# Nanobody substitutions against an SRPBCC family protein from Paenibacillus

Target, an SRPBCC family protein from Paenibacillus: MNISISIDIAAPKEMVFESYIRDSYVMEWSEFVVEYKFKEEEDRECIKRGVTYTRAEEYLGRFVDIQSEIMEYEPNRRVTVKGACEDWEVWTNFQLEQHEPGVMRVTLTHTREVVALWDRISSLVTRWVLRKQLKQELTRLKAFVERRYQNSLKPPEVPEPVEQAESGED

Starting nanobody, numbered sequentially along the chain: QVQLQESGGGLVQAGGSLRLSCAASGSTIANLAAGWYRQAPGKQREFVAISIKGAAYYAGSVKGRFTISRDNAKNTVYLQMNSLEPEDTAVYYCNVRTSDGAYWGQGTQVTVSA

Here is the predicted structure of the unmutated complex.
């Protein structure tokens, strides 16, 4: 099963890529990711091909540990992660390219082997659900990155005595 | 929309205890994943604890010392922190996860002196 989704993000490529690859940012925008667990903390700061980590996710009251390995890594352009959970693997390719001046196109490709013995209708429903979830996650990334970028363009402000930390995070 | 307000932070000596509270408004959080993250100066935000439907999951560094709990009648999530160590010093953030995204509080400072 191959699912490919694209979205356009109005931000510099470095900021888009960083927001996808750094676990501290992912935990801020993702609905599902709880934490990354690295065996070596140095790997958290030095992502490259061959780095492994466990990605803990929460989904409908269940906590799932996904064993993850960086299979391809090209800074500010692409990364491929192999994730393993029980008896199956998922390969996720994140590709970043310039669409227009000031606009980056993110393409996320999700590849999983489909079990041929299952009902074809069940497979179509599974594909539709996964596609919707991936698009929602990309939409969360877009909102996060574009908000980060717009905030970086603002001059430093004098602290506001009446405004609270509940800033308008959409 | 969910709005979150943390309280209960402060200064405490090593070995002491604190209880953090996160009051939610705008929507009930009873069926939502809610939890705590923390950020020490100069470090990245890190996971502490998360609760959903009576289940709880803890970071390895706090397991056995911290307990997450809820009061659904008050729409509030708690973090009981026992046996505090100086490395627990951080701003603690409440987090609620929804299908529309993650909501965060403004944080409450916890300082543990040696």

All structures and outcomes below are computed predictions, and none has been tested experimentally.

(1) Predicted binding by the Ile50Pro/Gly101Arg variant falls far short of that of the baseline, initially the starting design. In the baseline, Ile50 of CDR2 packs against the target's Val34 and Phe63, while Gly101 of CDR3 only grazes target Arg140. The variant has no reliable binding pose. Proline may distort the nanobody's strand, and arginine may be repelled by Arg140, but the two effects cannot be separated.

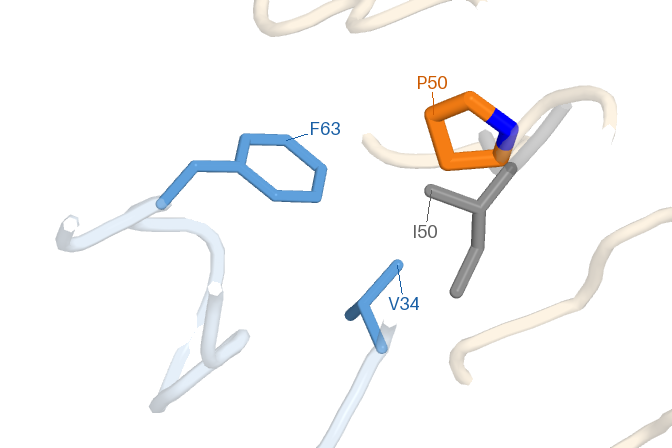
Ile50Pro overlaid on the baseline pose near target Val34 and Phe63, with the old side chain gray, the new one orange and target residues blue. Each close-up shows one of several predicted models, with close polar atoms joined by dashes; the discussion ignores those that don't recur across predictions.

(2) The next substitution is Lys53Asn, which is predicted to worsen binding greatly. Lys53 lies in CDR2 and makes no consistent contact with the target, yet replacing it leaves the model unable to place the nanobody with confidence. The contacts do not explain this result.

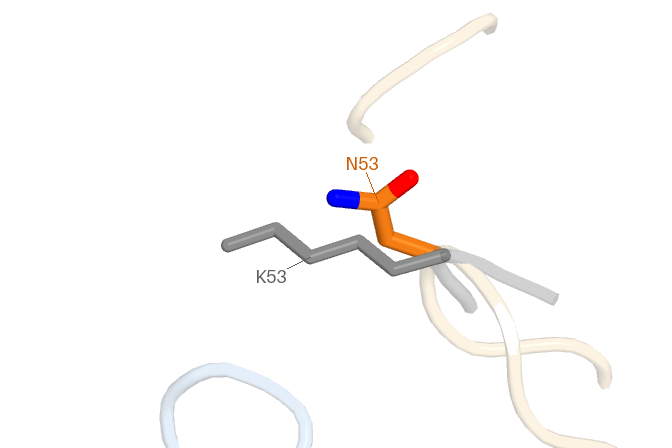
Lys53Asn overlaid on the baseline pose, with no target residue near enough to show.

(3) For Ile50Leu, the prediction is a large reduction in binding. Leucine matches isoleucine in size and hydrophobicity, but the variant has no dependable pose. The packing against target Val34 and Phe63 may rely on the shape of isoleucine, whose branch near the backbone also suits a β-strand.

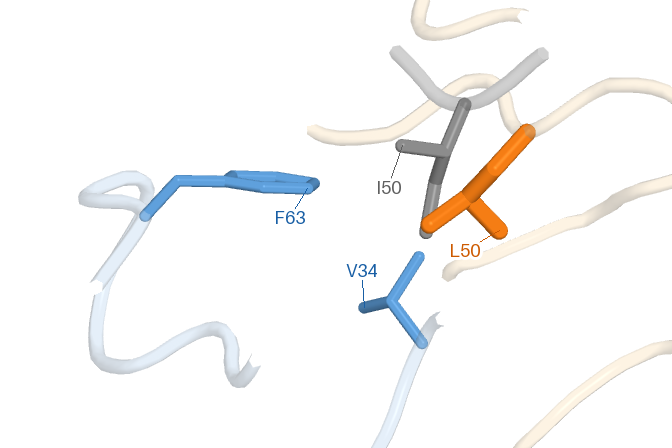
Ile50Leu with target Val34 and Phe63.

(4) With Tyr57Ile, Arg97Thr and Asp100Gln, the model expects binding to fall sharply. Baseline Tyr57, in CDR2, rests on target Val34, Ala56 and Phe63 and hydrogen-bonds to Glu35 and Lys37. In CDR3, Arg97 bonds to the target's loop backbone at Ser30, Glu31 and Val33, while Asp100 is marginal to the interface. No reliable pose remains, possibly because isoleucine lacks a polar group and threonine is too short to reach the loop.

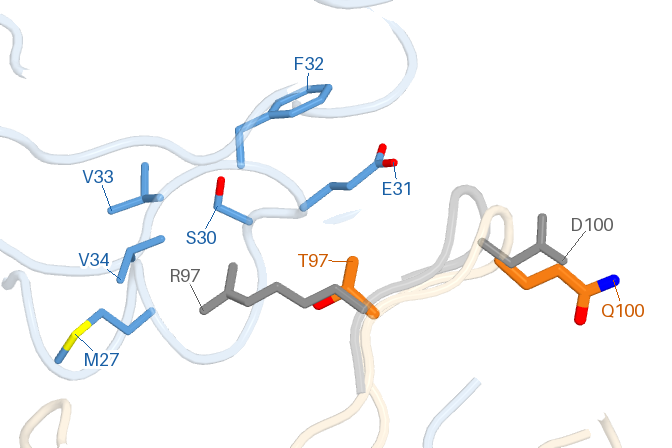
Arg97Thr and Asp100Gln overlaid on the baseline pose beside target Met27 and Ser30 through Val34.

(5) Modelled binding by the Tyr57Ile/Ser99Asn/Gly101His variant trails the baseline by a wide margin, and its pose is uncertain. Isoleucine again cannot supply the hydrogen bonds of Tyr57. The other substitutions enlarge small CDR3 residues beside target Arg140, to which the Ser99 backbone is hydrogen-bonded. Lost polar contacts and crowding are both plausible causes.

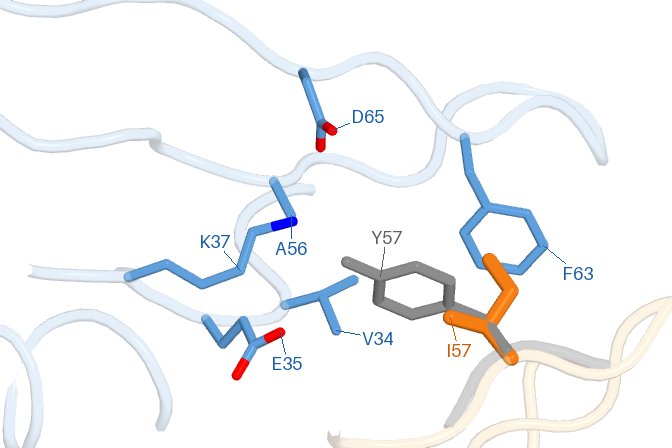
Tyr57Ile overlaid on the baseline pose among target Val34, Glu35, Lys37, Ala56, Phe63 and Asp65.

(6) The combination of Tyr57Leu, Arg97Tyr and Thr98Lys is predicted to weaken binding severely. Thr98 makes only slight contact with target Glu31 and Arg140, so the more obvious changes are a nonpolar residue at 57 and the loss of a flexible, charged hydrogen-bond donor at 97. Without a trustworthy pose, no single substitution can be held responsible.

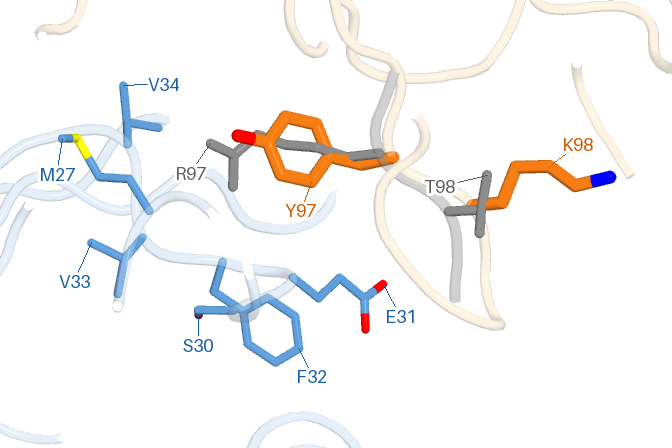
Arg97Tyr and Thr98Lys overlaid on the baseline pose beside target Met27 and Ser30 through Val34.

(7) For Ala55Met, Tyr57Gln and Arg97Trp together, the computed outcome is much weaker binding. Methionine enlarges a CDR2 residue that just brushes target Phe63, glutamine removes the ring at 57, and tryptophan puts a rigid bulk where arginine reached the target backbone. No convincing pose emerges, and the individual contributions are unresolved.

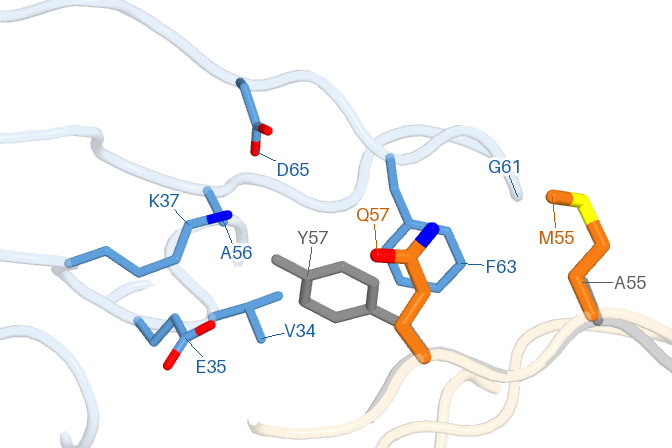
Tyr57Gln and Ala55Met overlaid on the baseline pose near target Val34, Glu35, Lys37, Ala56, Gly61, Phe63 and Asp65.

(8) With Ile52Leu and Tyr57Gln, the model expects binding to rise. Leu52 in CDR2 keeps isoleucine's packing against target Glu58, Gly61 and Phe63. Gln57 retains only the Phe63 contact, while the nanobody's Ala33, in CDR1, newly meets target Glu58. A small adjustment in fit may outweigh the lost hydrogen bonds, although neither substitution is tested alone. Tyrosine is evidently dispensable at 57, and this variant becomes the baseline.

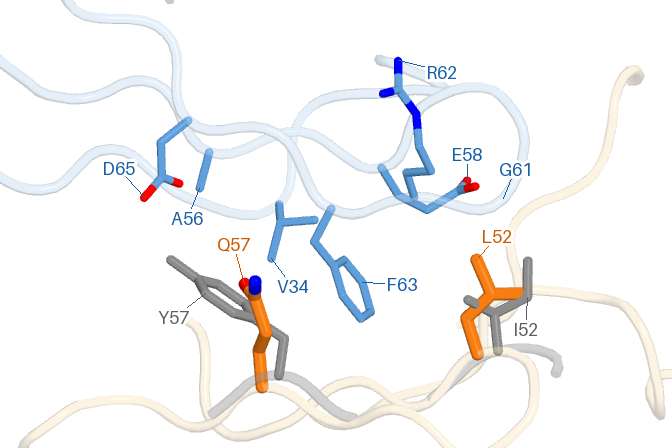
Tyr57Gln and Ile52Leu with target Val34, Ala56, Glu58, Gly61, Arg62, Phe63 and Asp65.

(9) Predicted binding by the Leu52Met/Ala102Phe variant lies far below that of the new baseline. Methionine replaces the branched side chain lying on target Glu58, Gly61 and Phe63 with a more flexible one. Phenylalanine adds a large ring in CDR3, where Ala102 only skims target Glu28 and Ser30. Either change could account for the lack of a reliable pose.

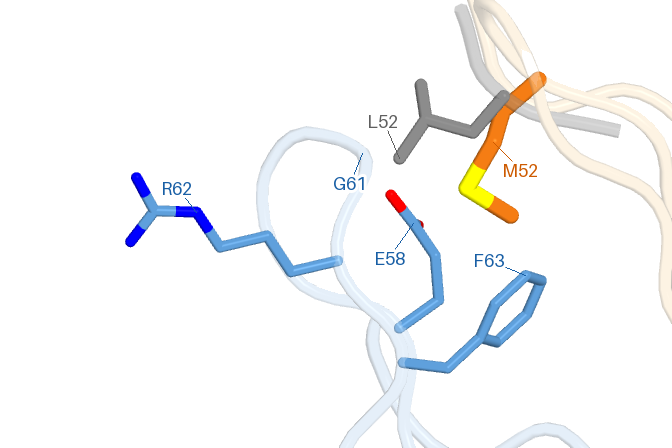
Leu52Met with target Glu58, Gly61, Arg62 and Phe63.

(10) The pair Ile50Leu and Leu52Arg is expected to worsen binding greatly. Leu50 touches target Glu58 and Phe63 but no longer Val34. Arg52 forms a salt bridge with target Glu58 and contacts Leu60, giving up Gly61 and Phe63. Elsewhere, the nanobody's Ala33 loses target Glu58, framework Gln44 moves from target Ser24 to Arg44, and framework Arg45 loses its salt bridge with target Glu28. The new charge pair apparently does not compensate for a shifted interface, and Ile50Leu was already unfavorable alone.

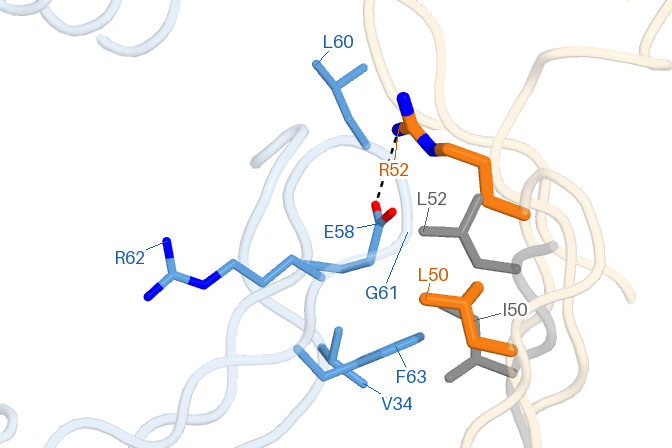
Leu52Arg and Ile50Leu with target Val34, Glu58 and Leu60 through Phe63.

(11) For Gln57Ile, Arg97Tyr and Gly101Trp, the prediction is a steep drop in binding. The variant cannot be placed with confidence. As in earlier variants, an aromatic residue at 97 probably cannot reproduce arginine's bonds to the target loop. Tryptophan may also crowd target Arg140, and isoleucine makes the residue beside target Phe63 nonpolar.

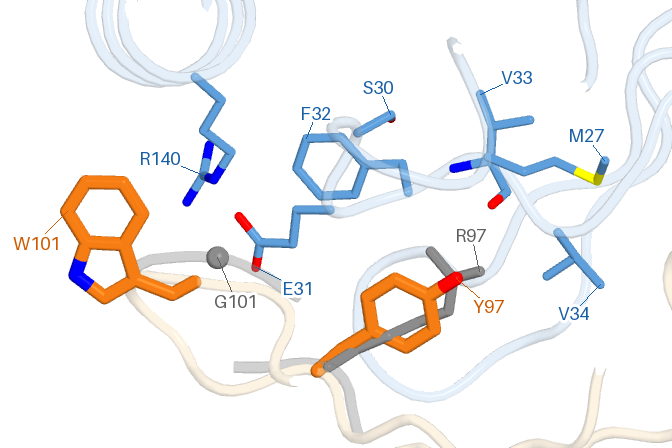
Arg97Tyr and Gly101Trp overlaid on the baseline pose near target Met27, Ser30 through Val34, and Arg140.

(12) With Leu52Asn, Ala55Leu and Ser99Tyr, the model expects binding to fall markedly. Asparagine puts a polar group into the packing around target Phe63, leucine adds bulk beside the same ring, and tyrosine enlarges the residue whose backbone bonds to target Arg140. Any of these could explain why no dependable pose is found.

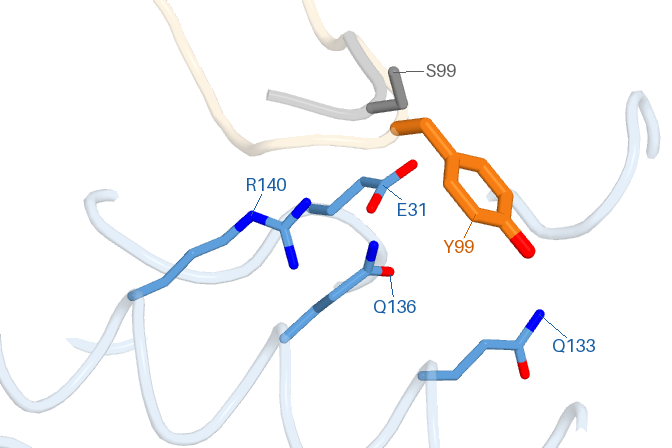
Ser99Tyr overlaid on the baseline pose near target Glu31, Gln133, Gln136 and Arg140.

(13) Modelled binding by the Ser99His variant trails that of the baseline. The backbone hydrogen bond to target Arg140 disappears, and histidine makes only glancing contact with Glu31 and Arg140. This isolated change suggests that a larger side chain at 99 keeps the CDR3 backbone from settling against the target.

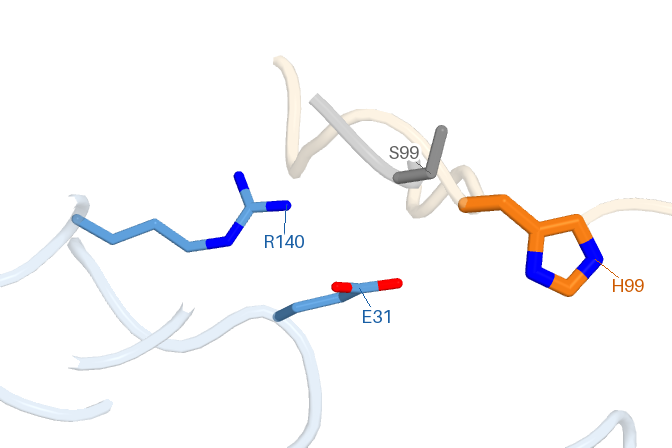
Ser99His with target Glu31 and Arg140.

(14) The next variant pairs Ala33Pro with Leu52Ile and is predicted to bind far more weakly. Both baseline residues pack against target Glu58, and the variant has no reliable pose. Isoleucine at 52 was compatible with the starting complex, so proline, which restricts the CDR1 backbone and removes its amide hydrogen, is the likelier cause.

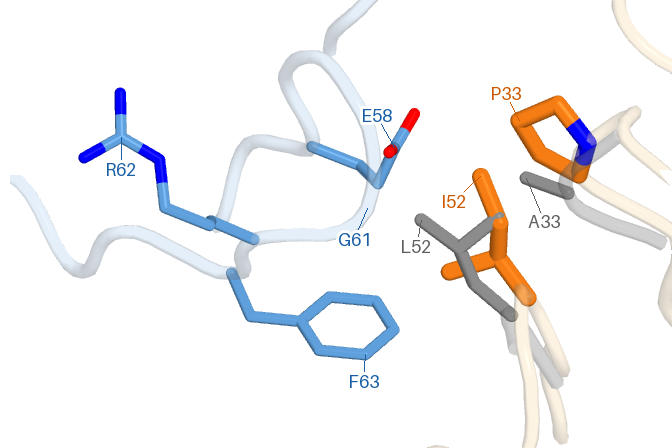
Leu52Ile and Ala33Pro with target Glu58, Gly61, Arg62 and Phe63.

(15) For Arg97Lys, the computed outcome is enhanced binding. Lysine keeps the hydrogen bond to the backbone of target Val33, gives up those to Ser30 and Glu31, and gains packing against Val34. Unlike the threonine and aromatic residues tried here, it preserves reach and positive charge, and its slimmer end may fit the loop better than arginine's. Lys97 is carried into the baseline.

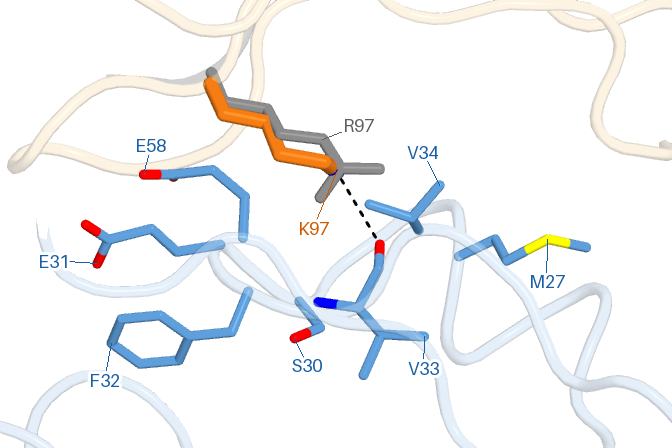
Arg97Lys with target Met27, Ser30 through Val34, and Glu58.

(16) With Ala56Thr, Gln57Arg and Ser99Gly, the model expects binding to rise substantially. Arg57 keeps the contact with target Phe63 and adds salt bridges to Glu35 and Asp65, which appear to outweigh the like charge of nearby target Lys37. The backbone of Gly99 bonds to target Glu31 in place of Arg140, and that of Gly101 now bonds to Glu31 too, perhaps because the loop is more flexible. The nanobody's Thr56, like the alanine before it, hardly touches target Phe63. The gain cannot be assigned to one substitution, and all three enter the baseline.

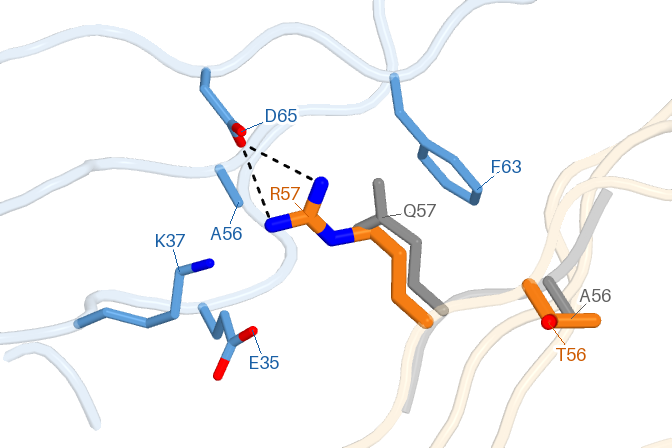
Gln57Arg and Ala56Thr with target Glu35, Lys37, Ala56, Phe63 and Asp65.

(17) Predicted binding by the Ala33Tyr/Gly99Thr variant falls well behind that of the baseline. Tyr33 loses alanine's contact with target Glu58 and only grazes Val34, while Leu52 comes away from target Arg62 and Phe63. The Thr99 backbone bonds to target Arg140, and neither it nor Gly101 retains a bond to Glu31. Lys97 gains a bond to the backbone of target Ser30, but added bulk appears to disturb both the CDR2 packing and the CDR3 loop.

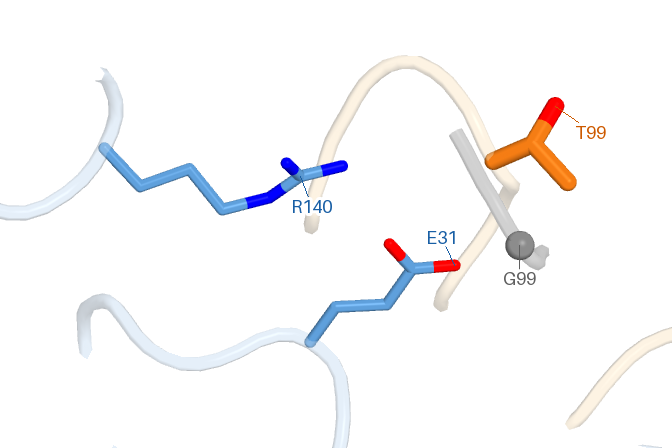
Gly99Thr with target Glu31 and Arg140.

(18) The pair Arg57His and Gly101Ala is expected to worsen binding greatly. His57 still packs on target Phe63 and hydrogen-bonds to Glu35, but the salt bridges are gone. Ala101 lacks glycine's backbone bond to target Glu31. Lys97 switches its bond from target Val33 to Ser30, and Leu52 loses target Arg62. The result is consistent with a preference for positive charge at 57 and glycine at 101, though it does not separate them.

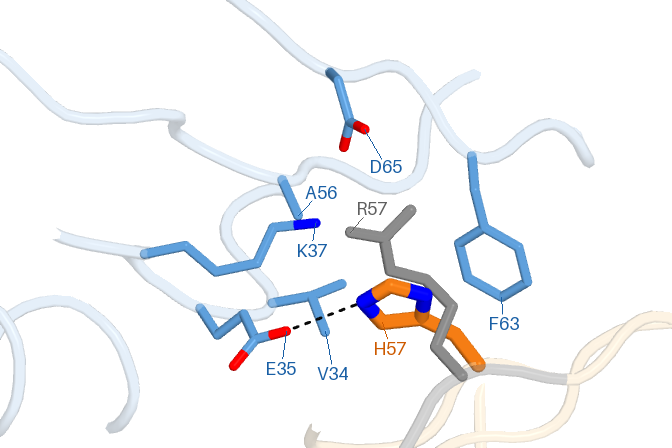
Arg57His with target Val34, Glu35, Lys37, Ala56, Phe63 and Asp65.

The best design is variant 16, which differs from the start by Ile52Leu, Ala56Thr, Tyr57Arg, Arg97Lys and Ser99Gly. It is predicted to bind far better than the starting nanobody, with a confidently modelled interface.

Final nanobody: QVQLQESGGGLVQAGGSLRLSCAASGSTIANLAAGWYRQAPGKQREFVAISLKGATRYAGSVKGRFTISRDNAKNTVYLQMNSLEPEDTAVYYCNVKTGDGAYWGQGTQVTVSA

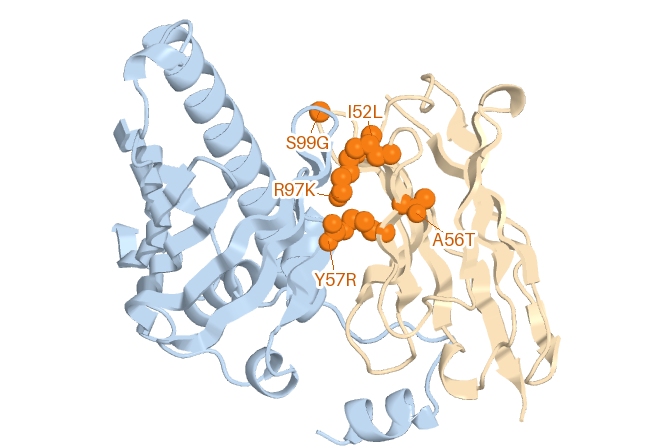
The final complex, with the target pale blue, the nanobody pale orange and side chains that differ from the start as orange spheres.

The predictions favor a binder that covers the target's Val34 and Phe63 with closely fitting hydrophobic residues. Isoleucine at nanobody position 50 touches both, and leucine at 52 extends the packing from Phe63 to Glu58, Gly61 and Arg62, with small alanines at 33 and 55 alongside. At position 57, the preferred residue is arginine, long enough to lie on target Phe63 while pairing with the acidic Glu35 and Asp65.

Along the target loop from Ser30 to Val33, the predictions favor a slender, positively charged donor at nanobody position 97, with lysine preferred, and glycines at 99 and 101, whose backbones bond to target Glu31. The framework completes the interface, although its positions were not varied: Tyr37 contacts target Met27 and Val34, Phe47 contacts Val34 and Glu35, Gln44 meets Ser24, and Arg45 and Trp104 engage Glu28.

The predictions disfavor leucine at 50, asparagine at 53 despite that position's lack of steady contacts, and histidine at 99, each tested alone. Evidence from combined substitutions, which is less certain, also argues against proline at 33 or 50, polar residues at 52, aliphatic residues at 57, short or aromatic residues at 97, and added bulk at 33, 55, 99 or 101.